# Nanobody design against a response regulator from Desulfobulbales

Target, a Desulfobulbales response regulator (possibly a single domain of it): MLAPPPVPFDSETKKTVLTGNEKILVVDDEENLVFMYKEILEELGYTVVSTTSSKAGLDAFRASPEKYDVIITDQTMPHLTGEELAIEMLKIRPEIPIILCTGYSSMLSEKKAQGIGIRKFIMKPVTREKIAIAVREVLDQ

Starting nanobody, numbered sequentially along the chain: QVQLQESGGGLVQPGGSLRLSCAASGTDDLSYSMGWYRQAPGKERELVASIYDDGGTYYAESVEGRFTISRDNVKNTLYLQMNSLKPEDTAMYYCRDRDRDSWGQGTQVTVSS

Here is the predicted structure of the unmutated complex.
Amino acid sequence: MLAPPPVPFDSETKKTVLTGNEKILVVDDEENLVFMYKEILEELGYTVVSTTSSKAGLDAFRASPEKYDVIITDQTMPHLTGEELAIEMLKIRPEIPIILCTGYSSMLSEKKAQGIGIRKFIMKPVTREKIAIAVREVLDQ
Amino acid sequence: QVQLQESGGGLVQPGGSLRLSCAASGTDDLSYSMGWYRQAPGKERELVASIYDDGGTYYAESVEGRFTISRDNVKNTLYLQMNSLKPEDTAMYYCRDRDRDSWGQGTQVTVSS
């Protein structure tokens, strides 16, 4: 009883991954992760500045605080944790959307981070879908 | 007190290269955070590049891809390799120990056609 319709179902109902054209600063001390995040986000249309150093990330932000639309940072990094980096950036631009990537989270740690001003969490492993959704959520609120 | 001495500045044609050096003395090592700054006539001093002991670097957008900061922790020397120089790179260049907040005397870079 019946052939599927001639129009491909998956081309009409398939959810496309959300895209954008904003500028993103990515900070993660693991080179392979930074490379992967940069490639994913550039494929989604974003302009990406990335670094493996929390301190160099802060230098980049201080030099041009208004040029970034969202910050994506790992939590566990030498010298400044993602939360510590976020605190410094929010002193400069209190409204900057900051997404925190973490390998583990509890209700208490998430509440603390929200109190600091962090807008969104991504649980590792970070997938194309997770990062695409998170970026649009903080930018389109 | 840490003392910083820059060298390697000079006159160069557009498209040319220069390598700046900054020798640190009065200390056992370069600090964790080191940087190169520049100041063109009539402009504010700006951060050109920074480097951290963990290998992290930052470059100003105007120099990224053309300049390379590096450090030799054995010789206590900071470097700035400047390639594809443009007239707008003309400035006095300063080395800074950012943790000790110490500055060198500066070395002039002039790029003229």

The structures and effects described here were predicted by computation, and none was tested by experiment.

1. Tyr32 to Leu and Tyr58 to Gly in the binder were together expected to lower affinity greatly, so the starting design remained the baseline. In CDR1, Tyr32 had rested against target Lys55 and His79, hydrogen bonding to the latter. In CDR2, Tyr58 had covered Asp59, Ala60 and Ala63 on a target helix. The mutant could not be placed reliably, and the cost of losing each ring could not be separated.

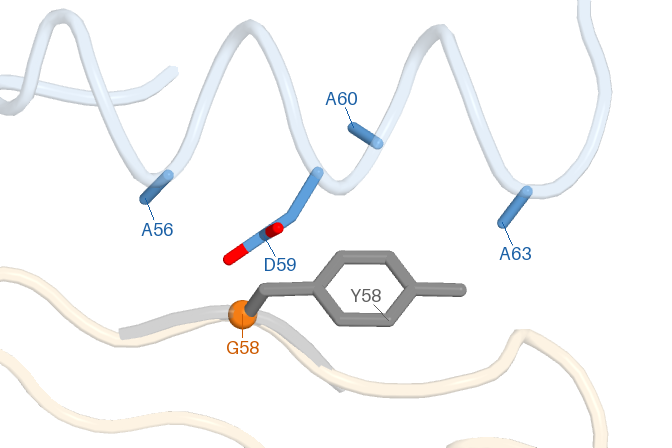
Binder Tyr58 to Gly, overlaid on the earlier pose near target Ala56, Asp59, Ala60 and Ala63, with the old side chain gray, the new residue orange and the target's residues blue. The close-ups each come from a single predicted structure, whose polar contacts are dashed; the text goes by what most predictions agree on, which may be fewer bonds.

2. The next mutant changed binder Asp54 to Glu, and the predicted verdict was destabilizing for binding. This CDR2 aspartate had only grazed Ser53 and His79 in the target's loops. Glutamate keeps the charge and adds one methylene, yet no dependable binding mode emerged. Such faint contacts did not explain the loss.

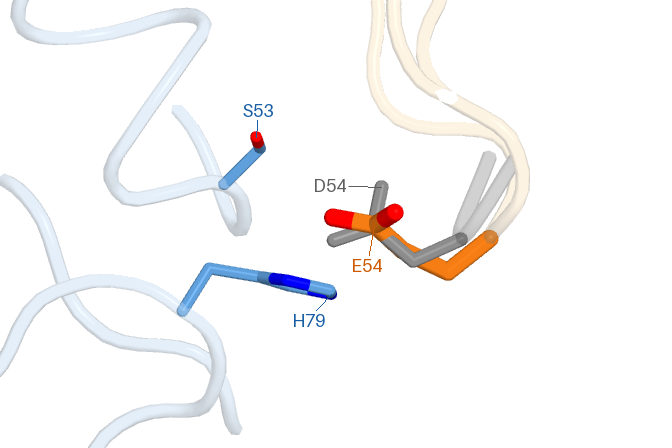
Binder Asp54 to Glu, overlaid on the earlier pose beside target Ser53 and His79.

3. Compared with the baseline, the binder with Tyr52 to Gln was predicted to bind far worse. This CDR2 tyrosine had lain against target Lys55 and Ala56 while hydrogen bonding to the Lys55 backbone and to Asp59. The mutant's placement was uncertain. Glutamine can form hydrogen bonds too, but it probably lacked the reach and flat surface to do both jobs.

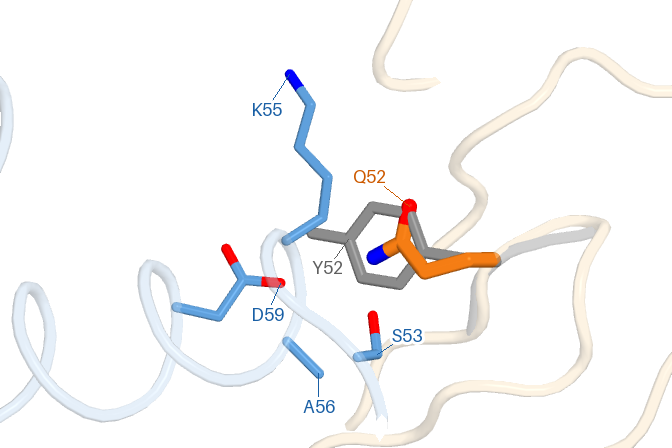
Binder Tyr52 to Gln, overlaid on the earlier pose with target Ser53, Lys55, Ala56 and Asp59.

4. Against the target, Tyr58 to Trp made for a worse binder in the prediction, with no well-defined complex. Tyrosine had fitted over target Asp59, Ala60 and Ala63. Tryptophan is also aromatic, but its double ring may have been too bulky for that patch.

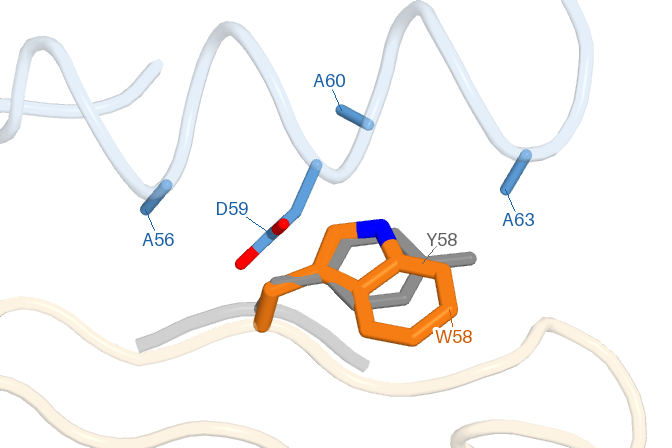
Binder Tyr58 to Trp, facing target Ala56, Asp59, Ala60 and Ala63.

5. Tyr32 to Leu in the binder, now alone, was expected to reduce affinity sharply. Leucine could supply neither the ring that met target Lys55 and His79 nor the hydrogen bond to His79, and no trustworthy pose was found. This mutation was thus enough for a large loss, which left the effect of glycine in the first mutant unknown.

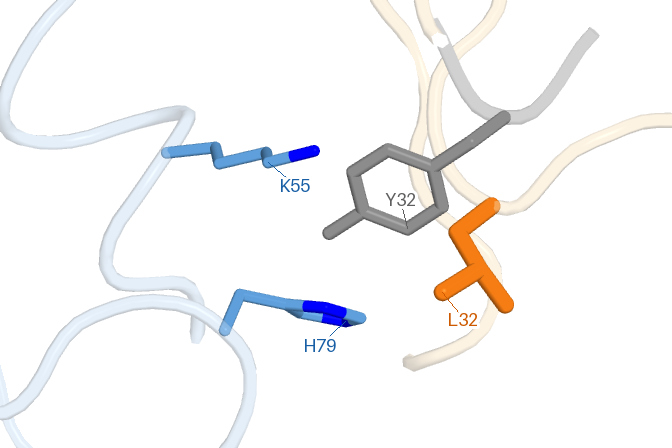
Binder Tyr32 to Leu, next to target Lys55 and His79.

6. This mutant combined binder Asp28 to Thr with Tyr58 to Phe. The computed verdict was stabilizing for binding, and it became the baseline. Position 28, in CDR1, made no lasting target contact before or after, while Phe58 covered target Asp59, Ala60 and Ala63 as tyrosine had. A ring without a hydroxyl may better suit the alanine methyl groups, but neither mutation could be credited alone.

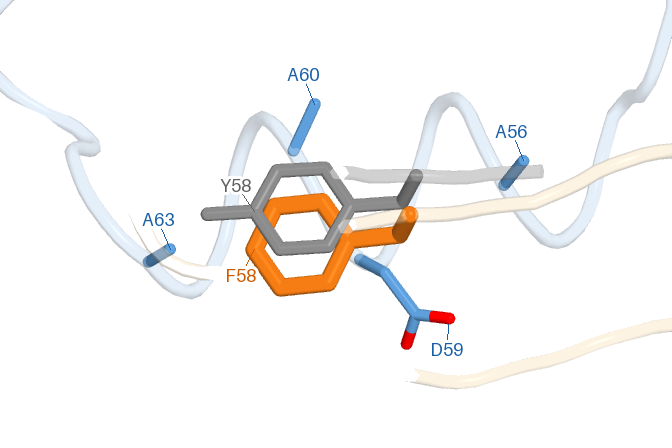
Binder Tyr58 to Phe, over target Ala56, Asp59, Ala60 and Ala63.

7. Relative to that baseline, the binder with Arg98 to Lys was predicted to bind better, and the mutation was carried forward. This CDR3 position kept its salt bridge to target Asp59, and binder Tyr52 gained close contact with the same aspartate. Lysine's smaller charged group may have let the tyrosine settle nearer.

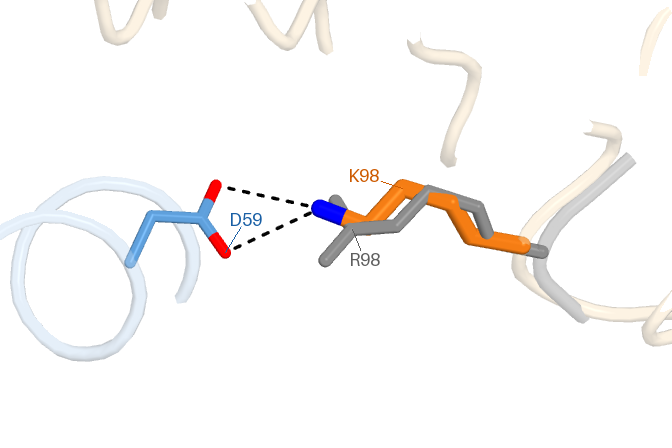
Binder Arg98 to Lys, with target Asp59.

8. Ser33 to Gly made for a better binder in the model and joined the baseline. The CDR1 serine had only brushed target Lys55, and glycine made no persistent contact. Neighbouring binder Tyr32, however, regained the contact with Lys55 seen in the starting design. The benefit was plausibly indirect, with glycine giving the loop room to adjust.

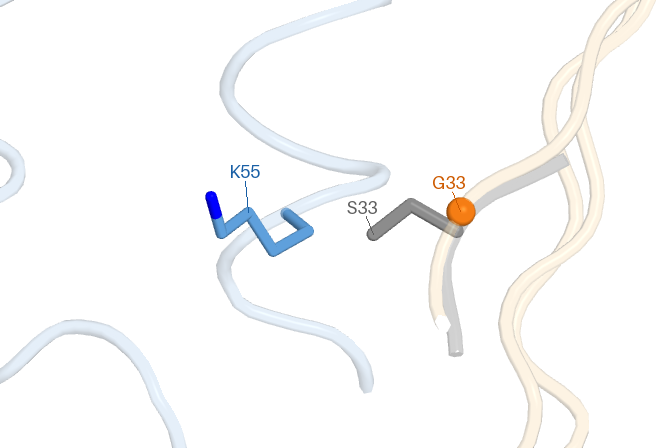
Binder Ser33 to Gly, near target Lys55.

9. Two reversions in the binder, Phe58 to Tyr and Lys98 to Arg, were together computed to be strongly destabilizing for binding, and the baseline stood. Tyr58 still lay over target Asp59, Ala60 and Ala63, and Arg98 still paired with Asp59. The unchanged contacts did not account for the drop, although its direction agreed with mutants 6 and 7.

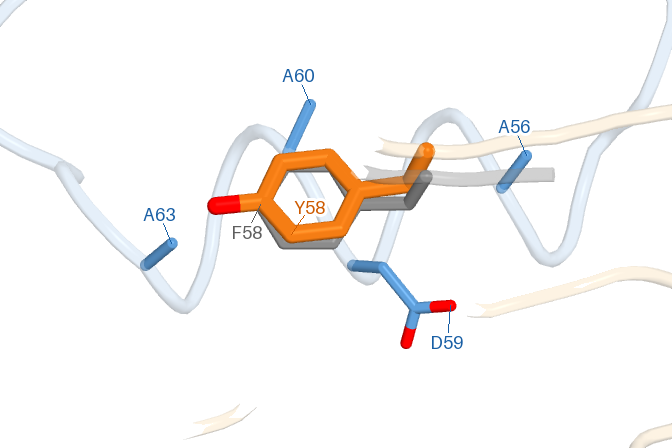
Binder Phe58 to Tyr, beside target Ala56, Asp59, Ala60 and Ala63.

10. Versus the baseline, a binder carrying Ser50 to Tyr and Gly56 to Ser was predicted to bind much more weakly. In CDR2, Ser50 had hydrogen bonded to target Asp59, and Gly56 had skimmed target Ser53 and Ala56. The mutant had no convincing placement. Both mutations added bulk, so crowding at either position was a possible cause.

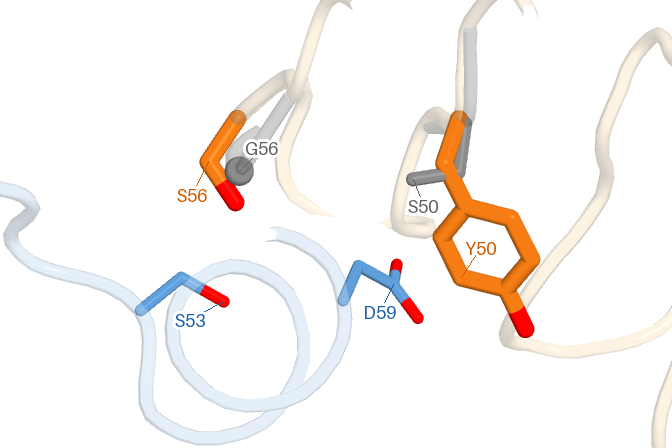
Binder Ser50 to Tyr and Gly56 to Ser, overlaid on the earlier pose with target Ser53 and Asp59.

11. Tyr32 to Thr with Phe58 to Tyr made for a binder of roughly unchanged predicted affinity, and neither mutation was kept. Thr32 touched target His79 but no longer Lys55, while Tyr58 covered target Ala56, Asp59 and Ala60, leaving Ala63. Elsewhere, binder Asp53 gained a hydrogen bond to target His79, and binder Asp54 gained one to target Ser53 as well as contact with His79. Gains and losses may have cancelled.

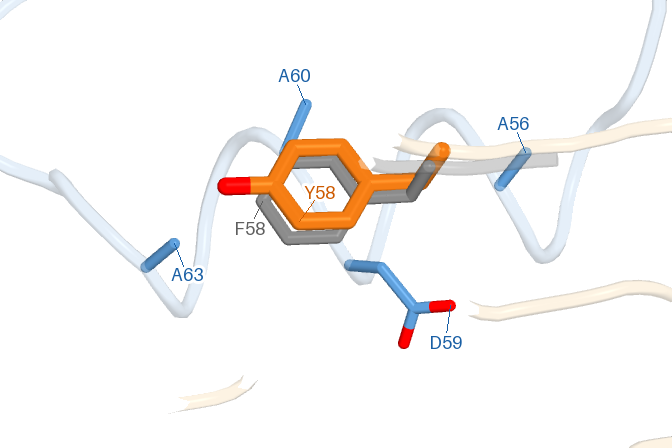
Binder Phe58 to Tyr, shown with target Ala56, Asp59, Ala60 and Ala63.

12. Phe58 to His in the binder was expected to lower affinity substantially. Histidine still met target Asp59 and Ala60 but lost Ala63. Its smaller, more polar ring was probably a poor cover for this alanine-rich face of the helix.

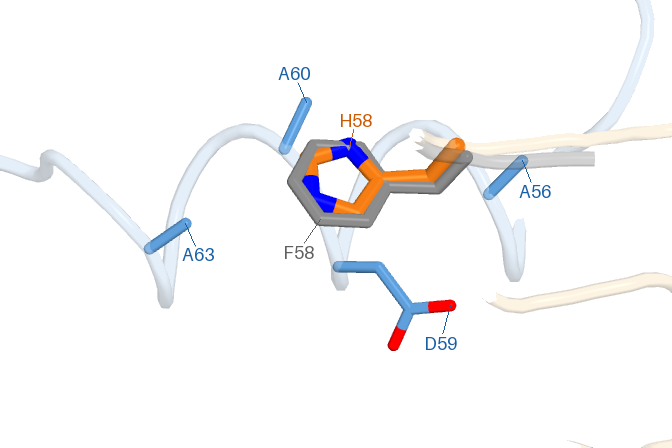
Binder Phe58 to His, facing target Ala56, Asp59, Ala60 and Ala63.

13. For binder Gly56 to Tyr, the modelled verdict was severely destabilizing for binding. Glycine had made only glancing contact with target Ser53 and Ala56, and the mutant gave no reliable complex. A large ring may not have fitted there, or the loop may have needed backbone angles that glycine adopts most easily.

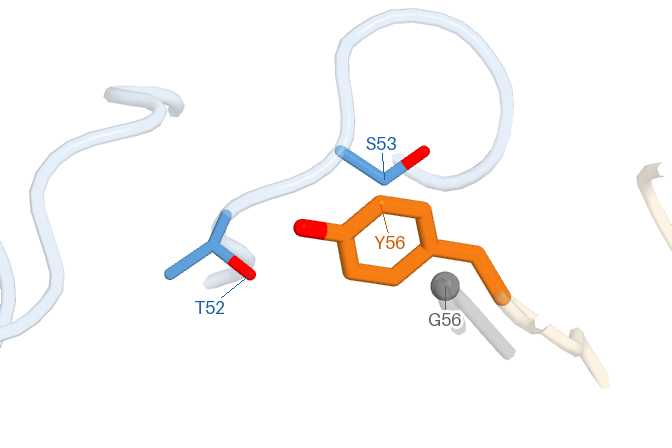
Binder Gly56 to Tyr, near target Thr52 and Ser53.

14. Set against the baseline, the binder with Phe58 to Val was predicted to bind far less well, and its position on the target was unresolved. Valine is nonpolar but was probably too short to span target Asp59, Ala60 and Ala63 as the phenyl ring had.

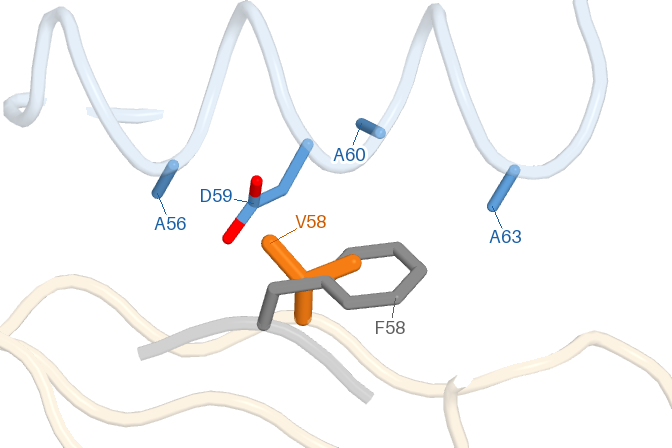
Binder Phe58 to Val, over target Ala56, Asp59, Ala60 and Ala63.

15. Against the target, Tyr32 to Ile made for a better predicted binder, which became the baseline. Ile32 kept contact with target His79 and gave up Lys55, which formed a salt bridge with binder Asp99 in CDR3. Binder Asp53 and Asp54 gained hydrogen bonds to target His79 and Ser53, respectively. Those two bonds had also appeared in the Thr32 mutant, suggesting that a compact, beta-branched residue let CDR2 engage more closely. Leucine branches farther out, which might explain its opposite result, although it was tested before the other mutations were in place.

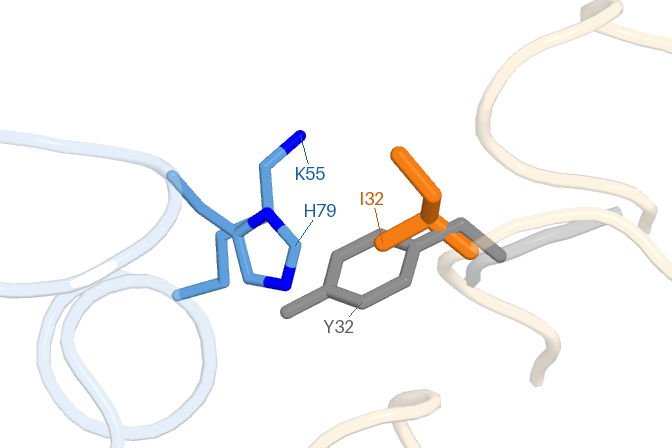
Binder Tyr32 to Ile, next to target Lys55 and His79.

16. Asp54 to Gly and Phe58 to Leu in the binder were jointly expected to weaken affinity greatly, and the baseline was retained. The mutations removed the side chain that hydrogen bonded to target Ser53 and the ring over target Asp59, Ala60 and Ala63. No credible pose resulted, and either loss could have been responsible.

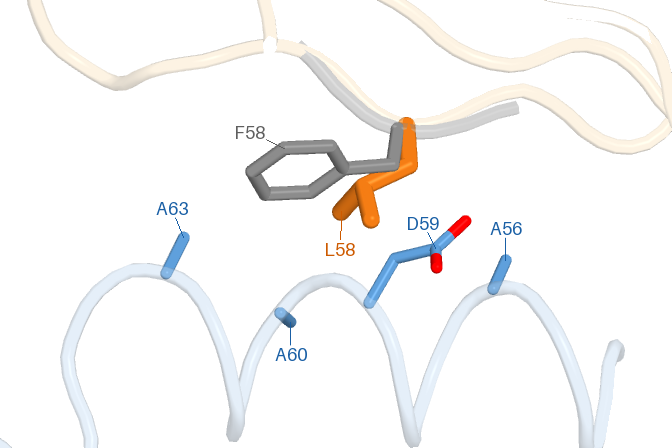
Binder Phe58 to Leu, overlaid on the earlier pose with target Ala56, Asp59, Ala60 and Ala63.

The best design overall was mutant 15, predicted to bind far better than the starting nanobody, with a confidently modelled interface. It carried Asp28 to Thr, Tyr32 to Ile, Ser33 to Gly, Tyr58 to Phe and Arg98 to Lys.

Final sequence: QVQLQESGGGLVQPGGSLRLSCAASGTTDLSIGMGWYRQAPGKERELVASIYDDGGTFYAESVEGRFTISRDNVKNTLYLQMNSLKPEDTAMYYCRDKDRDSWGQGTQVTVSS

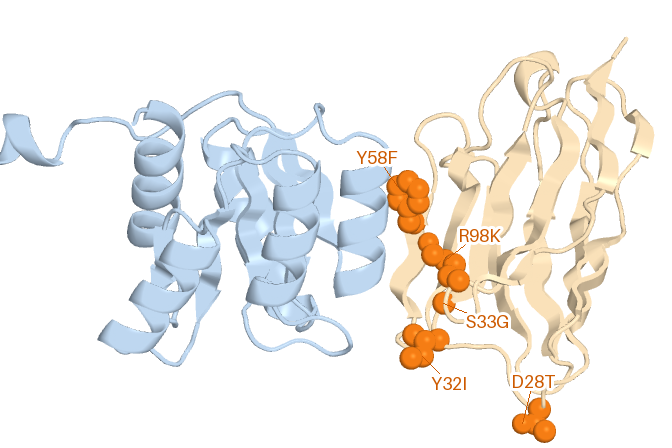
The whole final complex, with the target pale blue, the binder pale orange and the side chains that differ from the start as orange spheres.

The predictions favored a binder organized around target Asp59 and its helix. Binder Ser50 and Tyr52 hydrogen bonded to that aspartate, framework Leu47 rested against it, and position 98 supplied a positive charge, better as lysine than as arginine. Two binder rings covered the helix, Tyr52 over target Lys55 and Ala56, and Phe58 over target Asp59, Ala60 and Ala63. Beside target His79, the models preferred isoleucine at binder position 32, with glycine at 33. In that arrangement, binder Asp53, Asp54 and Asp99 engaged target His79, Ser53 and Lys55, respectively.

In the binder, the predictions disfavored leucine at 32, glutamine at 52, glutamate at 54, tyrosine at 56, and tryptophan, histidine or valine at 58. Tyrosine at 50, glycine at 54, serine at 56, and glycine or leucine at 58 appeared only in unfavorable double mutants, so the case for avoiding each was less certain.